# Tuning an antibody against a UPF0102 protein

The target was the UPF0102 protein SAMN00808754_1232, or possibly one domain of it: MNCGRRQKGWQGEEVAATFLKEQGYHLRERNFRCPLGEIDIVAEEGGEIVFIEVRTRSSSAFGLPQESIDFRKQNRLRRLASFYLKQRKLHGQPCRFDVVAVLLNGQGRVARIELIRGAF

The starting binder was an antibody Fv: VH: EVQLVESGGGLVQPGGSLRLSCAASGFTFSKYAMSWVRQAPGKGPEWVANISGRGYSIHYVDSVKGRFTISRDNAKNSLYLQMNSLRAEDTAVYYCARLGGIENPEDYWGQGTLVTVSS VL: DIQMTQSPSSLSASVGDRVTVTCRASEFIDDDLNWYQQKPGKAPKVLIYAADKLQSGVPSRFSGSGSGTDFTLTISSLQPEDFATYYCQQEIIFIITFGQGTKLEIK

A model of the two together, with the target as the first chain:
């Protein structure tokens, strides 16, 4: 069983949520689910609805600076966001997509957090 | 009343550069995403780029990625398109637009500015 | 990328005719589809939004239908001012695609 990966994911999302609040984000929802998939965090910041993807990594080897969510997942997240906005009657609201990358050290502790505003 | 006025178009050789500007008035500019849409002679419109109100989200059509840069100056109520490495197929009328999106019917378009890239 | 394919590319019709234009999306877009009208020398103008909702000030002879991937614009009784090019347009947050257009000409 790969319980460690799911546990790191939940830990990463809790860390991301706390970090985002410290950055002035107002969290609306976590783990929004529908038939199209899932959104990790939905928040408000600067008058925008922000859809946030949380990435948790436990390797000291870092990816390339431009490593991002693949295009198919980006498009799925855009469809999910559109569904969310319609369902919450927020259509027409300005929105964006952010990424929070949480890097864990070998002991499973947070080594670094990166926030990428308007990642896609 | 919303007004969008483009400028900076002209004749340029392939490989050249141009910078388009759009002066916006009649609304709180920083609140709205803005787009550039182009239309080649005899062709339909093609969305080129957009930028969110605060400038965090920027997107391009694939054919212009790496060559064009959209930007905005919210203090000056201005939208820009820096066009580098221009090609003949970039010849078009370029519109500054505030597109309303789905469920928001209010579109606003400028008059357009002509860019001609001739070999 | 989402592709929007319109049919027909052009058509000729007389005043009073019923006209139908279709648009097909290459992927599911739900009802996130607009119809635009463009006259020569002018910017495009929204007629129909959200697949079937009539924009304010647009005559009721215009209607839209469809969802998912297949959409239709209908003009129930063509008027002289309706001779123009019609475009479908989709938007799924920041991704905007226009169809290639349908030119409607007077017969």
């Amino acid at each position: 069983m790969n319980c460690g990966r799911r546990q790191k994911g939940w830990q990463g999302e809790e860390v991301a949520a706390t970090f985002l609040k410290e950055q002035g984000y107002h969290l609306r929802e976590r783990n929004f689910r529908c038939p199209l998939g899932e959104i990790d965090i939905v928040a408000e910041e600067g008058g925008e609805i922000v859809f946030i993807e949380v990435r948790t990594r436990s390797s000291s080897a870092f990816g390339l600076p431009q490593e991002s969510i693949d295009f198919r997942k980006q498009n799925r997240l855009r469809r999910l966001a559109s569904f969310y906005l319609k369902q919450r009657k927020l259509h027409g609201q300005p929105c964006r997509f952010d990424v929070v990358a949480v890097l864990l050290n070998g002991q499973g502790r947070v080594a670094r957090i990166e926030l990428i505003r308007g990642a896609f | 009343e919303v007004q969008l006025v483009e400028s900076g178009g002209g004749l340029v050789q392939p490989g050249g550069s141009l910078r388009l500007s759009c002066a916006a008035s009649g609304f709180t500019f920083s609140k709205y995403a803005m787009s550039w849409v182009r239309q080649a002679p005899g062709k339909g419109p093609e969305w080129v780029a957009n930028i969110s109100g605060r400038g965090y989200s920027i997107h391009y059509v694939d054919s212009v990625k790496g060559r064009f840069t959209i930007s905005r100056d919210n203090a000056k109520n201005s939208l820009y398109l820096q066009m580098n490495s221009l090609r003949a197929e970039d010849t078009a009328v370029y519109y500054c637009a505030r597109l309303g999106g789905i469920e928001n019917p209010e579109d606003y378009w400028g008059q357009g500015t002509l860019v001609t890239v001739s070999s | 990328d989402i592709q929007m394919t319109q049919s027909p590319s052009s058509l000729s019709a007389s005043v009073g005719d019923r006209v139908t234009v279709t648009c097909r999306a290459s992927e599911f877009i739900d009802d996130d589809l607009n119809w635009y009208q463009q006259k020569p020398g002018k910017a495009p103008k929204v007629l129909i939004y959200a697949a079937d909702k009539l924009q304010s000030g647009v005559p009721s002879r215009f209607s839209g239908s469809g969802s998912g991937t297949d959409f239709t614009l209908t003009i129930s009784s063509l008027q002289p001012e309706d001779f123009a090019t019609y475009y479908c347009q989709q938007e799924i947050i920041f991704i905007i695609t226009f169809g290639q257009g349908t030119k409607l000409e007077i017969k």

The site had a helical side, including target R78, R79, S82, F83 and K86, and a side built of strands and loops, including target E45, E48, P94, C95, R96 and R117. The light chain mainly faced the former and heavy-chain CDR-H2 the latter. Numbering runs sequentially along each chain, without an antibody scheme.

All structures and binding changes here were computed, and none was confirmed by measurement.

## Step 1: Light-chain I93→F

Against the starting design, our first lead, light-chain I93→F was predicted to fall far short. This CDR-L3 isoleucine nestled against target A81, S82, C95 and F97, while its backbone hydrogen-bonded to target R78. With phenylalanine, the complex could not be modelled reliably. The ring probably needed more room than this patch between helix and strand offered.

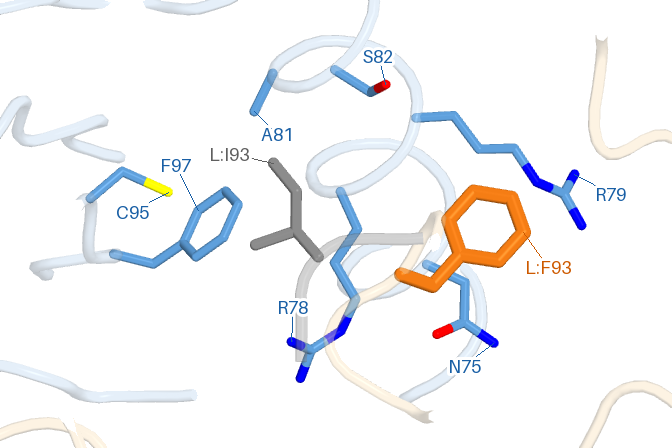
Light-chain I93→F laid onto the earlier pose near target R78, A81, S82, C95 and F97, with the old side chain gray, the new one orange and target residues blue. Here and below, any dashes link polar atoms that lie close in one sampled model; a bond that most other predictions lack is treated as absent in the text.

## Step 2: Light-chain I92→Y

Think of light-chain I92→Y as a large predicted downgrade to binding. Also in CDR-L3, I92 rested against target R78 and R79, whose long stems can offer a greasy surface. Tyrosine often pairs well with arginine, but here it left the pose uncertain, perhaps because the rigid ring did not fit.

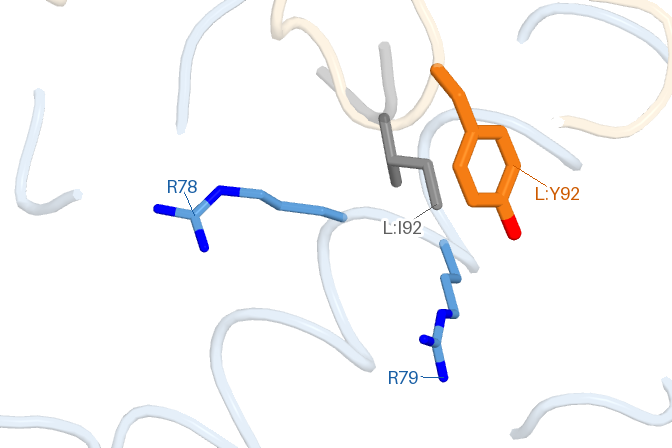
Light-chain I92→Y beside target R78 and R79.

## Step 3: Light-chain D31→W

The predicted effect of light-chain D31→W on binding was negative. The CDR-L1 aspartate had formed a salt bridge with target K86, and the variant had no dependable placement. Tryptophan removed charge and added bulk at once, so this step alone could not separate the two.

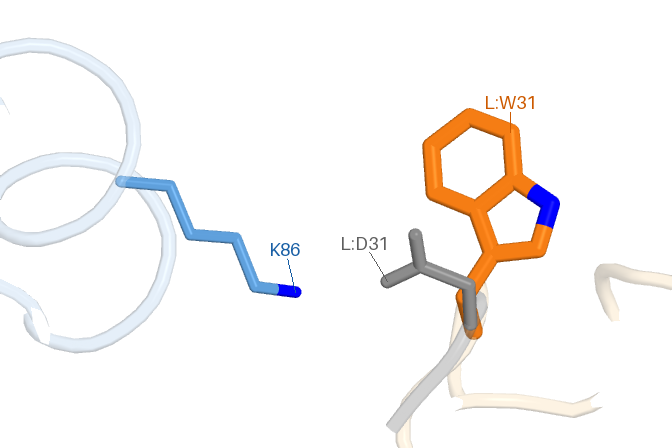
Light-chain D31→W beside target K86.

## Step 4: Light-chain D31→L

Light-chain D31→L roughly matched the current lead in predicted binding and was not kept. Leucine gave up the bridge to target K86 and made no lasting contact of its own. Light-chain E27 also lost its salt bridge to target R79.

The charge at position 31 therefore looked dispensable, possibly because light-chain D30 and D32 also paired with target K86 in the lead. That made tryptophan's size or shape the likelier problem in step 3.

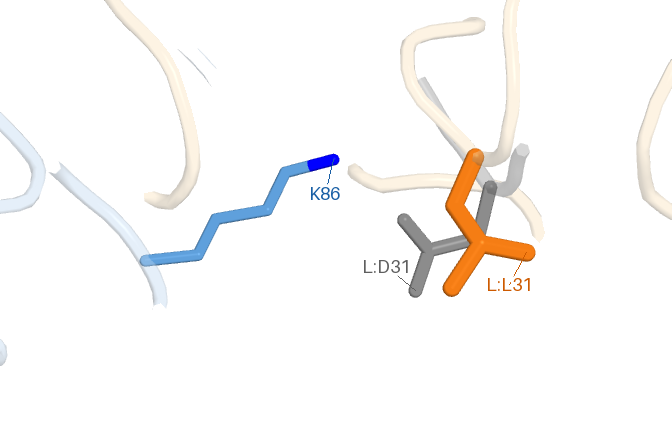
Light-chain D31→L beside target K86.

## Step 5: Heavy-chain R54→K

Think of heavy-chain R54→K as a downgrade to predicted binding. This CDR-H2 arginine formed a salt bridge with target E45, hydrogen-bonded to the backbone of target E45 and G46, and lay against target G46 and E48. It also sat near the like charge of target R96.

Lysine kept the charge but yielded no trustworthy pose. Arginine's longer reach and broad fan of hydrogen-bond donors may have mattered as well.

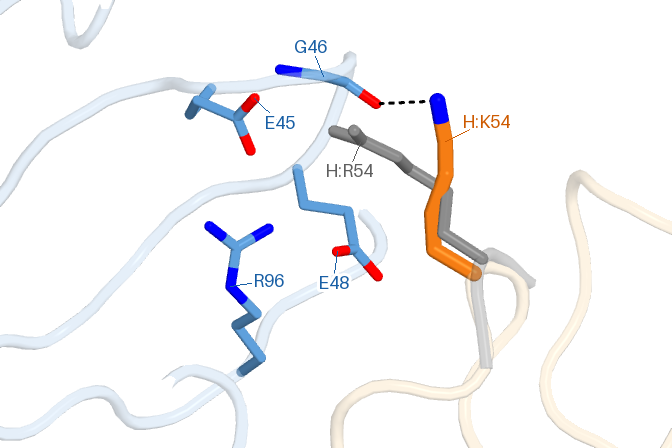
Heavy-chain R54→K among target E45, G46, E48 and R96.

## Step 6: Heavy-chain R54→F

The effect of heavy-chain R54→F on predicted binding was strongly negative, and the binder's position was unresolved. Phenylalanine would avoid repelling target R96, but it could supply neither the salt bridge nor the side-chain hydrogen bonds. Its larger setback compared with lysine suggested that this acidic corner favored positive charge, best delivered by arginine.

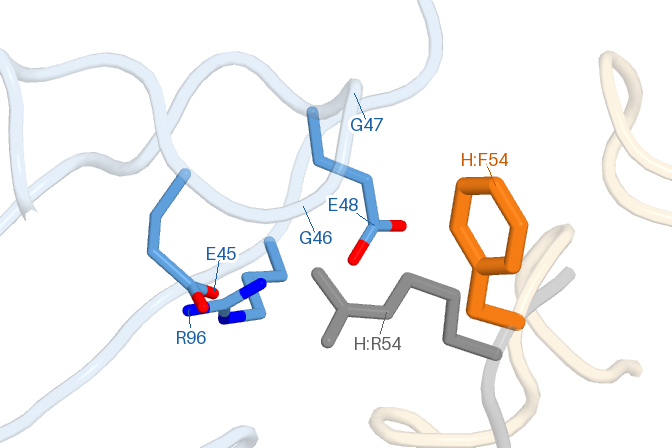
Heavy-chain R54→F among target E45, G46, G47, E48 and R96.

## Step 7: Heavy-chain Y56→T

Heavy-chain Y56→T was predicted to underperform the current lead by a wide margin. The CDR-H2 tyrosine lay against target R96 and R117, the kind of partners that suit an aromatic face. No convincing complex emerged with threonine, which kept a hydroxyl but probably lacked the reach and surface to replace the ring.

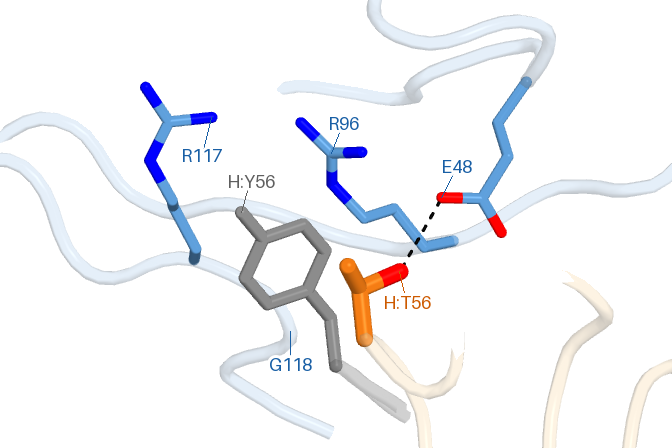
Heavy-chain Y56→T near target E48, R96 and R117.

## Step 8: Heavy-chain Y56→D

Think of heavy-chain Y56→D as a major downgrade in the predictions, again without a settled pose. An acid might seem a natural partner for target R96 and R117, but aspartate is short, and target E48 was also nearby. Together with threonine, it suggested that broad contact with the arginines mattered more than opposite charge.

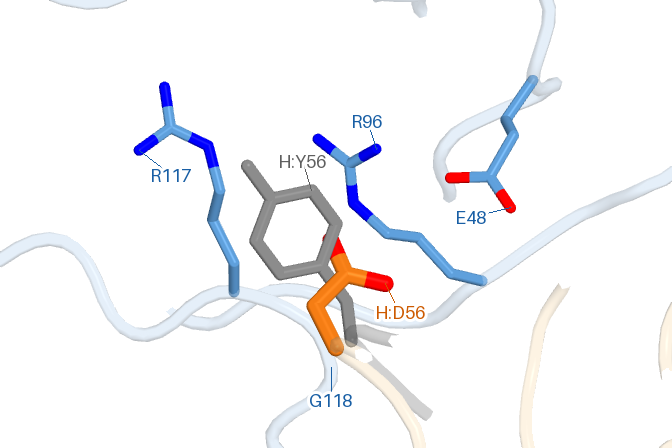
Heavy-chain Y56→D laid onto the earlier pose near target E48, R96 and R117.

## Step 9: Light-chain D30→W

The predicted effect of light-chain D30→W on binding was positive, and the variant became the current lead. In CDR-L1, a salt bridge to target K86 gave way to a large ring resting on target L36, F83 and K86.

The gain plausibly came from covering hydrophobic surface that aspartate had left unused, while light-chain D31 and D32 remained available to pair with the lysine.

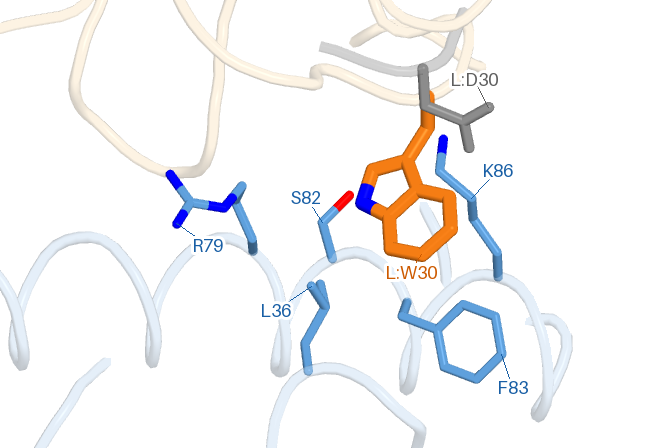
Light-chain D30→W near target L36, R79, S82, F83 and K86.

## Step 10: Light-chain D31→W

Added to the current lead with its light-chain W30, light-chain D31→W was predicted to perform far worse. The lead's D31 still bridged to target K86, and replacing it again left the complex ill-defined. Since leucine had been tolerated earlier, bulk remained the likelier cause. Adjacent tryptophans may also have crowded each other.

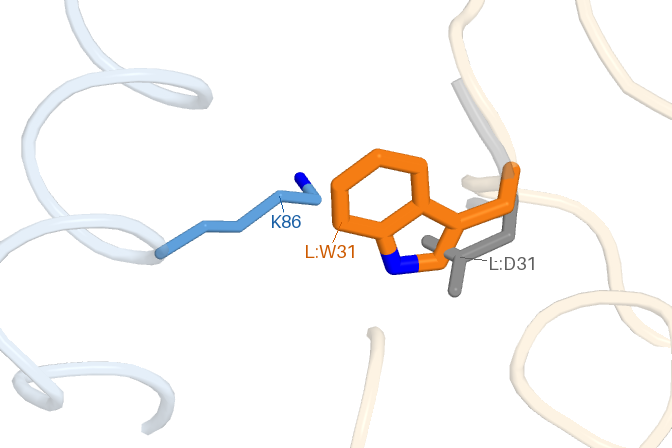
Light-chain D31→W beside target K86.

## Step 11: Light-chain I92→Y

Think of light-chain I92→Y, made on the current lead, as a steep drop in expected binding. Here the isoleucine leaned only on target R79, yet tyrosine still produced no reliable arrangement. That modest contact did not explain so large a loss, though a poor fit for the ring remained plausible.

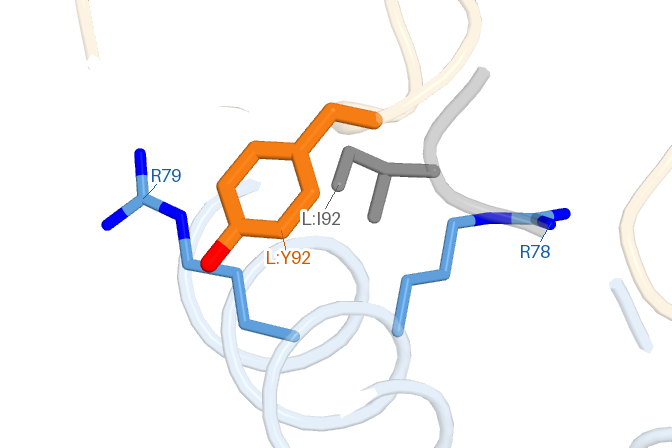
Light-chain I92→Y beside target R78 and R79.

## Step 12: Light-chain I93→F

The computed effect of light-chain I93→F on binding was sharply negative in this background too. Isoleucine had retained its backbone hydrogen bond to target R78 and its fit against target A81, S82, C95 and F97. The phenylalanine variant could not be placed with confidence, consistent with a space that remained tight.

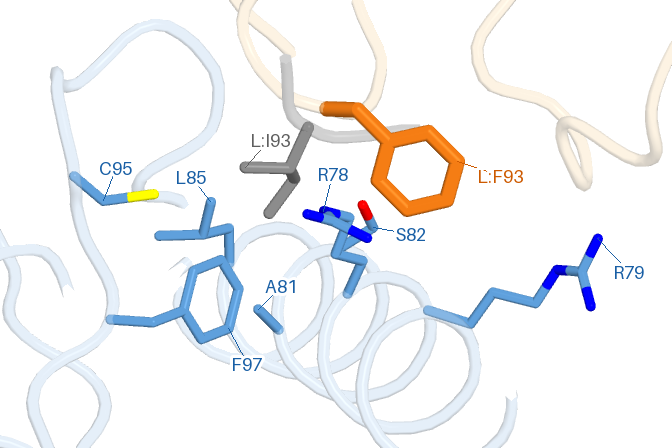
Light-chain I93→F among target R78, A81, S82, L85, C95 and F97.

## Step 13: Light-chain I93→G

Light-chain I93→G trailed the current lead badly in predicted binding, and its pose was uncertain. Glycine could in principle keep the backbone hydrogen bond to target R78, but it had no side chain to cover target A81, S82, C95 and F97, and it may have loosened the loop. With both larger and smaller residues faring poorly, the patch appeared to need a close size match.

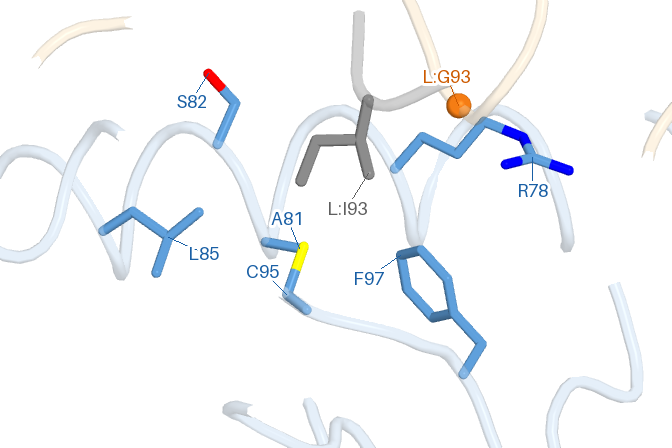
Light-chain I93→G laid onto the earlier pose near target R78, A81, S82, C95 and F97.

## Step 14: Heavy-chain G53→I

Think of heavy-chain G53→I as a predicted upgrade to binding, which made it the current lead. The CDR-H2 glycine had made no consistent contact, whereas isoleucine reached target E48 and P94. Across the interface, light-chain F28 gained a backbone hydrogen bond to target R79.

Heavy-chain R54, meanwhile, lost its hydrogen bond to the backbone of target E45, along with the packing and salt bridge it had with target E48 in the previous lead. Filling unused space beside the proline may have outweighed those losses.

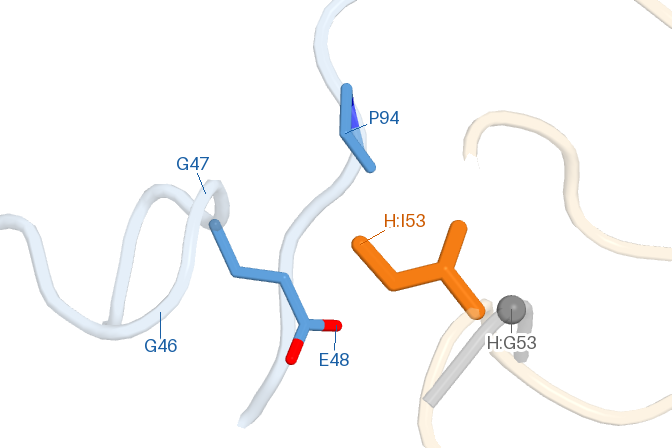
Heavy-chain G53→I near target G46, G47, E48 and P94.

## The resulting design

The best design carried light-chain D30→W + heavy-chain G53→I: VH: EVQLVESGGGLVQPGGSLRLSCAASGFTFSKYAMSWVRQAPGKGPEWVANISIRGYSIHYVDSVKGRFTISRDNAKNSLYLQMNSLRAEDTAVYYCARLGGIENPEDYWGQGTLVTVSS VL: DIQMTQSPSSLSASVGDRVTVTCRASEFIWDDLNWYQQKPGKAPKVLIYAADKLQSGVPSRFSGSGSGTDFTLTISSLQPEDFATYYCQQEIIFIITFGQGTKLEIK

Its predicted binding was far better than the starting design's, with moderate confidence in the modelled interface. In this model, light-chain W30 lay against target L36 and F83 and hydrogen-bonded to the backbone of target R79.

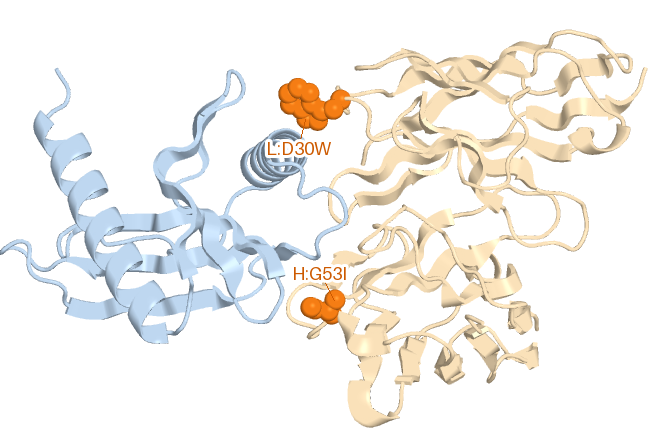
The whole final complex, with the target pale blue, the binder pale orange and the side chains that differ from the start as orange spheres.

## What this target wants from a binder

On the helical side, the predictions favored compact, branched hydrophobic side chains in CDR-L3: light-chain I93 between helix and strand, and light-chain I92 against target R78 and R79. They also favored a large aromatic at light-chain position 30 to cover target L36 and F83. Light-chain D32 kept its contacts with target S82 and K86 but was never varied, while light-chain position 31 accepted aspartate or leucine.

On the strand side, they favored heavy-chain R54 beside target E45, an aromatic heavy-chain Y56 against target R96 and R117, and a hydrophobic heavy-chain I53 reaching target P94.

The mutations to avoid, according to the predictions, were aromatic rings at light-chain 92 or 93, glycine at light-chain 93, tryptophan at light-chain 31, lysine or phenylalanine at heavy-chain 54, and short polar residues at heavy-chain 56. Overall, the models favored preserving the close-fitting contacts and adding hydrophobic bulk where uncovered target surface lay within reach.